# Varying a nanobody against a Tannerella DUF4157 protein

A single methionine, on a loop just beyond a helix, marked the binding site on this target, a DUF4157 domain-containing protein from Tannerella. The rest of the site mixed aromatic rings, small hydroxyl side chains and arginines.

Target sequence: MEPFEDMKVIYNRLVPFRGFTAINLMGVVFARVEYRPLSATILRHEAIHTAQMKETAFLGFYLIYISEWLWGLLRRQSSLAAYRAIRFEREAYRYMADPSYLTRRHPYAWASMSQ

Starting nanobody: QVQLVESGGGLVQPGGSLRLSCAASGFTFDDENIYESGWFRQAPGQGLEAVAAIFKFGKGRYYADSVKGRFTISRDNSKNTLYLQMNSLRAEDTAVYYCAAIEDDPDDIGSFNYYWGQGTLVTVSS

Predicted starting complex, target first:
């Protein structure tokens, strides 16, 4: 049984913008109605972000996230490349397809992610 | 062209069994970009529900609570076919069953490609 089964998901037509599947805001997942229901893989992606948020006091998550994205843009990466280079996202994309990951995840696993 | 074709649906009495098949073309279920493959269903007048899934990594499977112990998902990579064995069927299992695959979309931020079959109707007579 995976820990994301109690995660709150709000399906709506506003957040995130069209073209995106879902966004995790403070441990609550907002998903566009056209993707209802989110698959277990997508839910796991967002649950990894919740773990990252908890270990960085939530505000820390957003500060690091934006800083790393802006750093990628300053290094002249495209918006997509900068997004995928964020260590939080690298952890999430690497492990979202592994049903055992959340039970074996160590705190700050994102910190060792590199390109 | 990516295509998923389901088969094996039909009419069955409560307590009966059915086996659904989903043949894929245009990709393989063990492709490194396929993160999840599985079954969804939609009962009349209801929203879409995830039923069962196989993931790219690990031996774990997902099953909805309503089907645990009765349904078994499996995959035959040599035939590029996904299966759903449905046992001890109940009237509540009546739905259109869809095969689906979830692929990482590397060309878009925060998005994934969903591949869907056309669906196969399962009717469990009350």
């Amino acid at each position: 049984m995976e820990p994301f089964e109690d995660m709150k998901v709000i399906y709506n037509r506003l957040v995130p913008f069209r073209g995106f599947t879902a966004i995790n805001l403070m441990g609550v997942v907002f998903a566009r109605v056209e993707y209802r229901p989110l698959s277990a893989t997508i839910l796991r992606h967002e649950a990894i972000h919740t773990a990252q948020m908890k270990e960085t006091a939530f505000l820390g998550f957003y500060l690091i996230y934006i800083s790393e994205w802006l750093w990628g843009l300053l290094r002249r990466q495209s918006s997509l490349a900068a997004y995928r280079a964020i260590r939080f996202e690298r952890e999430a994309y690497r492990y979202m397809a592994d049903p055992s990951y959340l039970t074996r995840r160590h705190p700050y696993a994102w910190a060792s992610m590199s390109q | 062209q990516v295509q998923l074709v389901e088969s094996g649906g039909g009419l069955v009495q409560p307590g009966g069994s059915l086996r659904l098949s989903c043949a894929a073309s245009g990709f393989t279920f063990d492709d490194e970009n396929i993160y999840e493959s599985g079954w969804f269903r939609q009962a009349p007048g209801q929203g879409l529900e995830a039923v069962a899934a196989i993931f790219k990594f690990g031996k774990g499977r997902y099953y909805a609570d309503s089907v645990k112990g009765r349904f078994t998902i499996s995959r035959d990579n040599s035939k590029n076919t996904l299966y759903l064995q449905m046992n001890s069927l109940r009237a509540e299992d009546t739905a259109v069953y869809y095969c689906a695959a979830i692929e990482d979309d590397p060309d878009d931020i925060g998005s994934f490609n969903y591949y869907w079959g056309q669906g196969t109707l399962v009717t469990v007579s009350s």

All structures and binding outcomes described here were computed, not measured. Residues are numbered sequentially along each chain rather than by an antibody scheme. Each variant was built from, and compared with, the best design up to that point, called the parent sequence.

## 1. D108R

Following D108R, predicted binding to the target was enhanced. In the binder's CDR3, both the aspartate and the arginine only grazed target L80 and R84, so direct contacts did not explain the benefit of reversing this charge. R108 was carried forward.

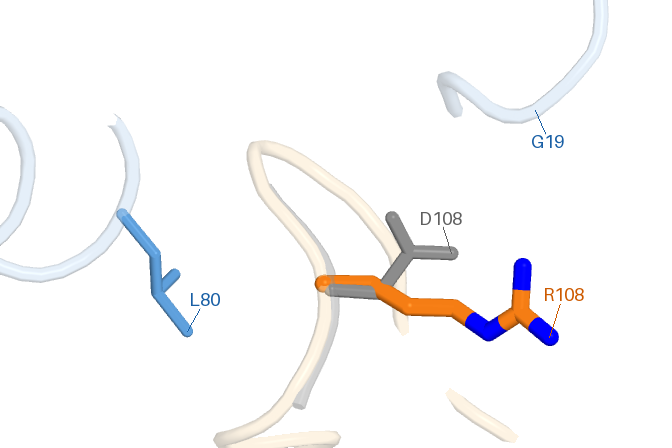
D108R near target G19 and L80, with the old side chain in gray, the new one in orange and target residues in blue. Here and below, any dashes link polar atoms that lie close in one sampled model; the description keeps to bonds found in a majority of the models.

## 2. Y35V

Against the parent sequence, Y35V was predicted to win on binding. The CDR1 tyrosine had rested against target T41, M96 and A97, and the smaller valine kept only T41 and A97. Meanwhile, binder D104 settled against target M96, and binder Y114 gained a hydrogen bond to the backbone of target S39. Removing the bulky ring may have let CDR3 sit more closely. V35 joined the parent sequence.

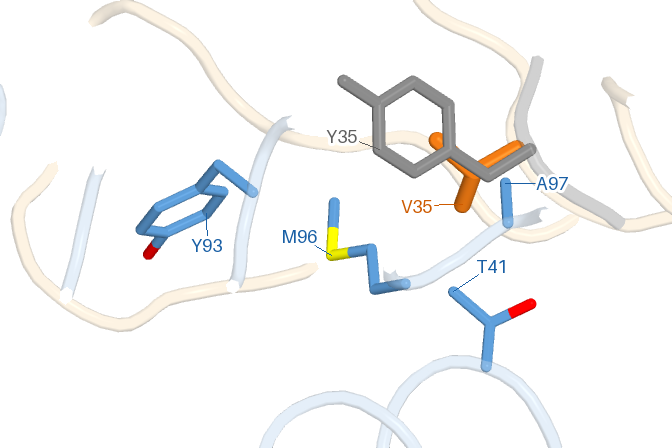
Y35V with target T41, Y93, M96 and A97.

## 3. E36P

Within the binder, E36P sharply decreased predicted affinity for the target. The CDR1 glutamate had hydrogen-bonded to target S39 and T41 and to the backbone of A40 and T41, at the start of a helix. Such a spot suits a carboxylate, and proline has no side-chain acceptor to take its place. The variant could not be placed reliably on the target and was dropped.

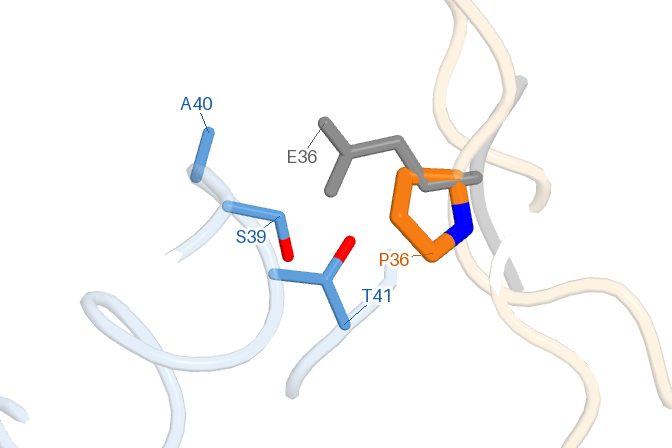
E36P laid onto the parent's pose, beside target S39, A40 and T41.

## 4. K56E

In comparison to the parent sequence, the binder carrying K56E showed a large loss of computed affinity. The CDR2 lysine had only brushed target A97, and the glutamate found no lasting partner. Elsewhere, binder E36 lost its bond to the backbone of target A40, while binder I102 and I109 came away from target S39 and F20, respectively. The charge reversal may have shifted how the whole binder sat. K56 stayed.

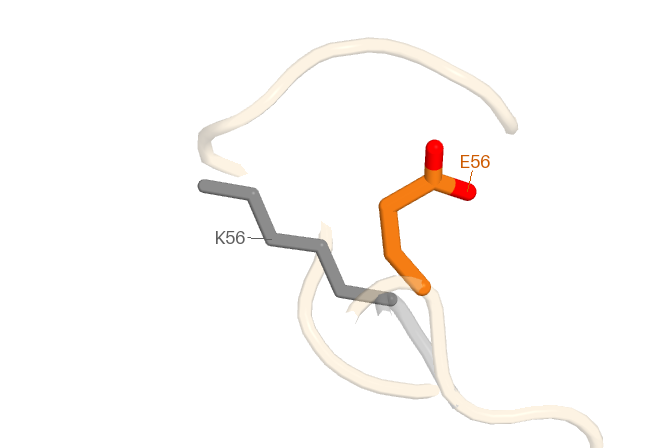
K56E, with the parent laid onto the new pose and no target residue close enough to be drawn.

## 5. K56G and S111G

Relative to the parent sequence, K56G with S111G made the nanobody a far poorer predicted binder. In CDR3, glycine gave up the serine's hydrogen bond to the backbone of target G19. In CDR2, position 56 still skimmed target A97 and binder F55 gained contact there, but binder F57 lost its backbone bond to A97 and its packing against A97 and D98. The glycines may have loosened their loops, although neither could be blamed alone. Both were discarded.

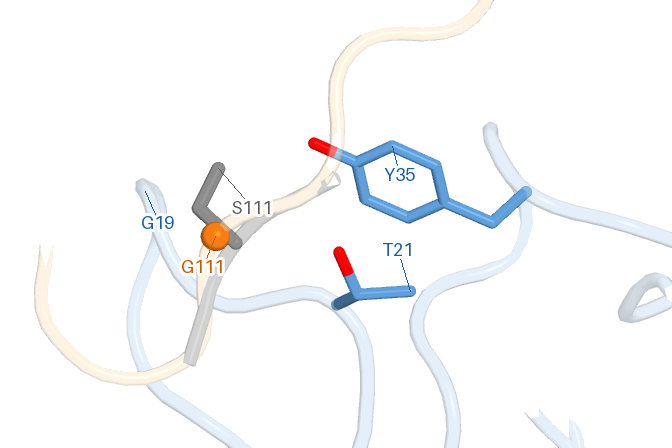
S111G with target G19, T21 and Y35.

## 6. I109E

Had I109E been adopted, the target would have been held more weakly, according to the prediction. The CDR3 isoleucine had nestled among target F20, S79, L80 and Y83. Glutamate kept L80 and Y83 and hydrogen-bonded to S79, but lost F20. The new bond probably did not repay the cost of putting a charge on a mostly hydrophobic patch.

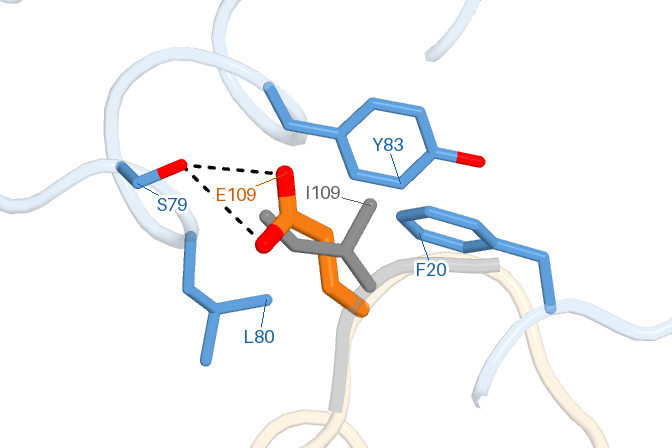
I109E with target F20, S79, L80 and Y83.

## 7. G60I

Following G60I, modelled binding was reduced. The CDR2 glycine had scarcely reached target P99, whereas isoleucine packed against it, and binder Y114 gained a bond to the backbone of target P37. These added contacts did not account for the loss. One possibility was that a branched side chain strained a backbone shape that came easily to glycine. G60 was retained.

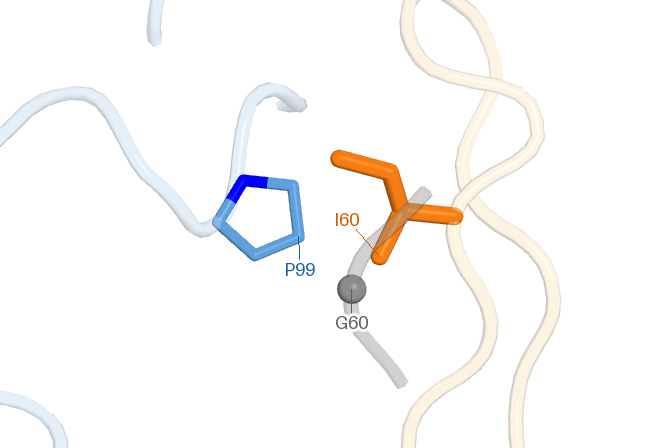
G60I beside target P99.

## 8. D104Y and P106V

Against the parent sequence, D104Y with P106V was expected to lose on binding. In CDR3, D104 had formed a salt bridge with target R84 and leaned on Y93 and M96. Tyrosine kept those two neighbors but traded the salt bridge for a hydrogen bond and packing with R84. Binder P106 had lain at the edge of target L80 and R84, and valine added a backbone hydrogen bond to R84. The lost charge pair may have outweighed these gains, but the mutations were not separated. Neither was kept.

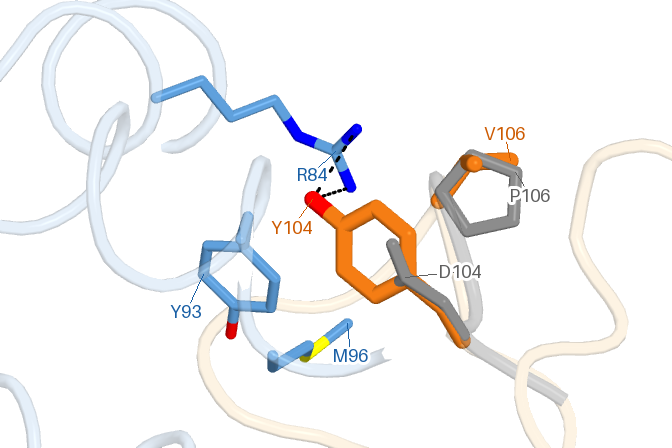
D104Y and P106V with target R84, Y93 and M96.

## 9. P106K and S111R

Within the binder, P106K and S111R together increased predicted affinity. K106, like the proline, made only glancing contact with target L80 and R84. R111 gave up the serine's bond to the backbone of target G19 and lightly touched G19, T21 and Y35 of the target. Binder Y114 gained a bond to the backbone of target P37, while the backbone of binder D105 lost one to target R84. This exchange did not clearly explain the gain or single out either CDR3 mutation. Both entered the parent sequence.

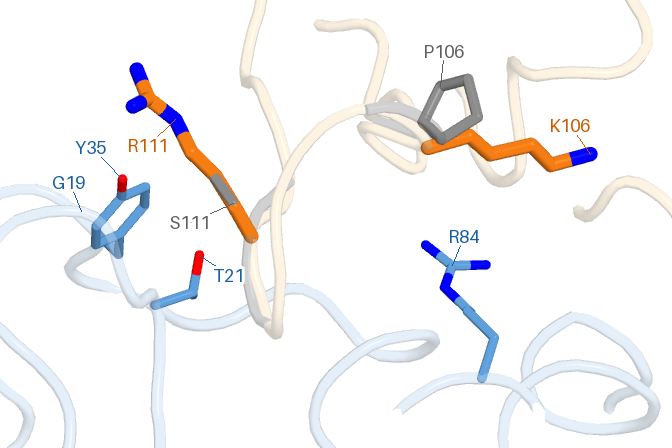
S111R and P106K with target G19, T21, Y35 and R84.

## 10. I109P

In comparison to the parent sequence, the binder carrying I109P showed a steep loss of predicted affinity. Proline still met target L80 and Y83 but no longer F20 or S79, and binder Y114 lost its bond to target P37. Like glutamate earlier, proline seemed unable to cover the whole patch, and its ring may also have constrained the loop. I109 remained.

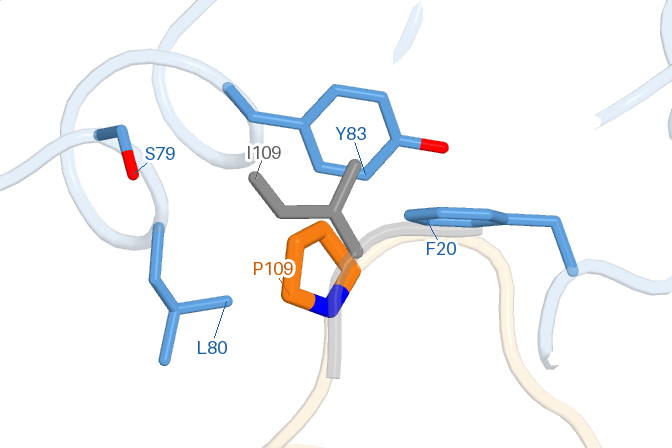
I109P with target F20, S79, L80 and Y83.

## 11. F55Q

Relative to the parent sequence, F55Q was computed to make a much poorer binder. The CDR2 phenylalanine had spanned target A40 and P99, whereas glutamine lay against A97. Binder V35 and F57 both lost their packing on target A97, and F57 also lost its backbone bond there. New contacts, from binder V35 to target M96 and from binder R111 to target G19, did not compensate. The ring probably helped seat its neighbors as well as covering nonpolar surface, and it was kept.

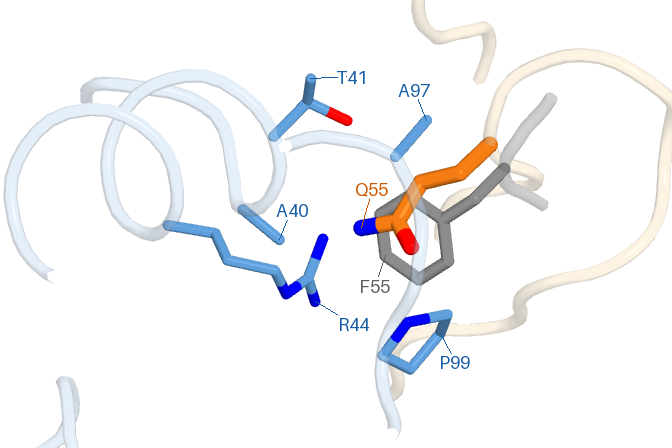
F55Q with target A40, T41, R44, A97 and P99.

## 12. V35Y and I109L

Had V35Y and I109L been adopted, the predicted hold on the target would have been far weaker. Tyrosine at binder position 35 regained target M96, and leucine kept target F20, L80 and Y83 but missed S79. Binder D104 and F112 lost their packing on target M96 and T21, respectively, and binder Y114 lost its bond to target P37. Variant 2 suggested that the tyrosine contributed, leaving the leucine's share unknown.

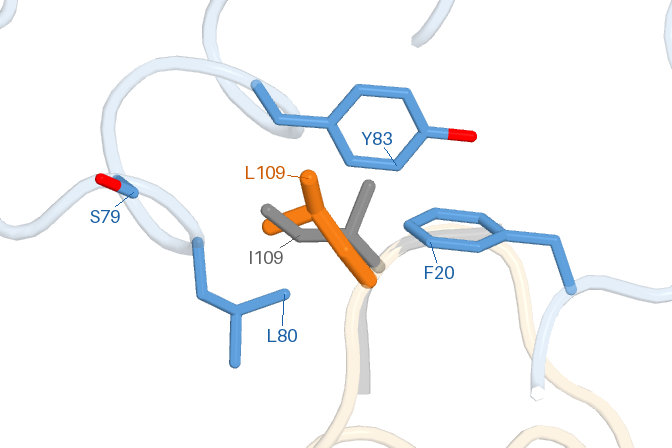
I109L with target F20, S79, L80 and Y83.

## 13. R111E

Following R111E, computed binding was greatly reduced. Both side chains merely skirted target G19, T21 and Y35, so the contacts offered no explanation. Together with D108R and K56E, the result suggested a preference for basic over acidic residues at these rim positions. R111 stayed in place.

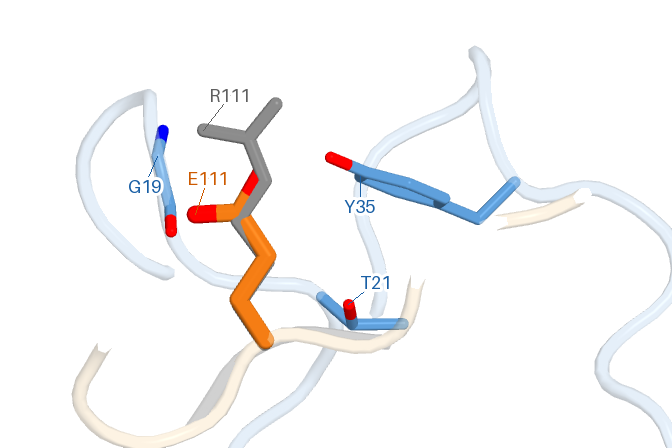
R111E with target G19, T21 and Y35.

## 14. D104Q and K106Y

Against the parent sequence, D104Q with K106Y lost on predicted binding. Glutamine preserved the packing against target Y93 and M96 but, being neutral, lost the salt bridge to R84. Tyrosine at binder position 106 stayed as marginal to target L80 and R84 as lysine had been. This again pointed to the salt bridge, though, as in variant 8, position 106 had changed too. The pair was set aside.

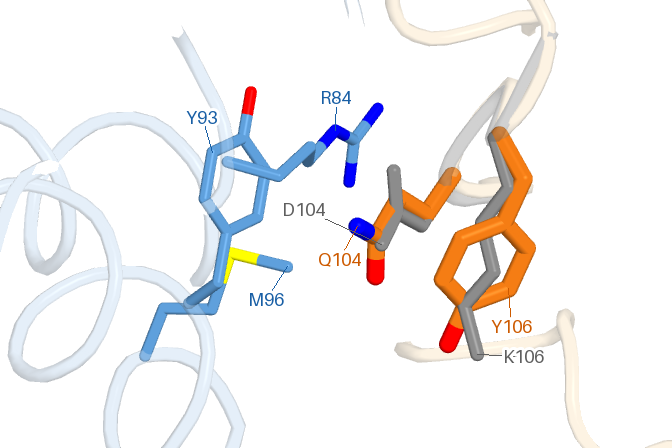
D104Q and K106Y with target R84, Y93 and M96.

## 15. E36H

Within the binder, E36H caused a large decrease in modelled affinity. No dependable binding geometry emerged, so the histidine's contacts could not be read. Although polar, its shorter, bulkier side chain presumably could not reproduce the glutamate's bonds to target S39, A40 and T41. E36 was retained.

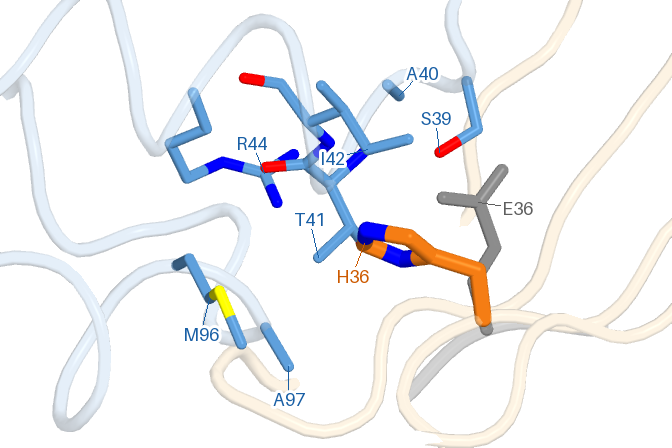
E36H laid onto the parent's pose, with nearby target residues including S39, A40 and T41.

## 16. D104W and Y114F

In comparison to the parent sequence, the binder carrying D104W and Y114F showed a severe loss of predicted affinity. Its position on the target was too uncertain to interpret. Tryptophan removed the charge that had paired with target R84. Binder Y114, also in CDR3, had lain against target Y35 and I42 and bonded to the backbone of P37 and S39, and phenylalanine lacked its hydroxyl. Either mutation or both could have been responsible, and neither was adopted.

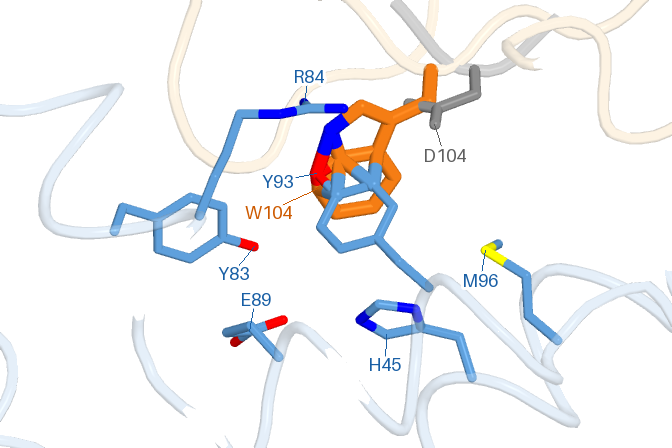
D104W with target H45, Y83, R84, E89, Y93 and M96.

## The resulting design and what the target favored

The best design was variant 9, which carried Y35V, P106K, D108R and S111R and was predicted to bind far better than the starting nanobody.

Final sequence: QVQLVESGGGLVQPGGSLRLSCAASGFTFDDENIVESGWFRQAPGQGLEAVAAIFKFGKGRYYADSVKGRFTISRDNSKNTLYLQMNSLRAEDTAVYYCAAIEDDKDRIGRFNYYWGQGTLVTVSS

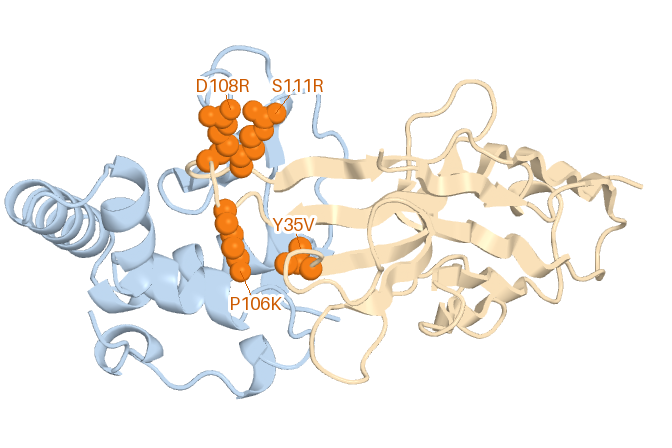
The final complex, with the target in pale blue, the binder in pale orange and side chains that differ from the start as orange spheres.

The predictions favored a binder with glutamate at 36 to hydrogen-bond with target S39 through T41, and phenylalanine at 55 to span target A40 and P99. They also favored hydrophobic isoleucine at 109 against target F20, L80 and Y83. Aspartate at 104, paired with target R84, appeared preferable too, although it was never changed alone. Binder F57, G110, F112 and Y114 added hydrogen bonds or packing, and framework F40 and L48 covered target P37, but their individual worth was untested.

Around this core, the predictions preferred compact valine to tyrosine at binder position 35, glycine to isoleucine at 60, and basic residues at 56, 108 and 111. Lysine at 106 was supported only as part of a pair. They argued against glutamate at 56, 109 or 111, proline at 36 or 109, histidine at 36 and glutamine at 55. Extra contacts alone were no assurance of better predicted binding.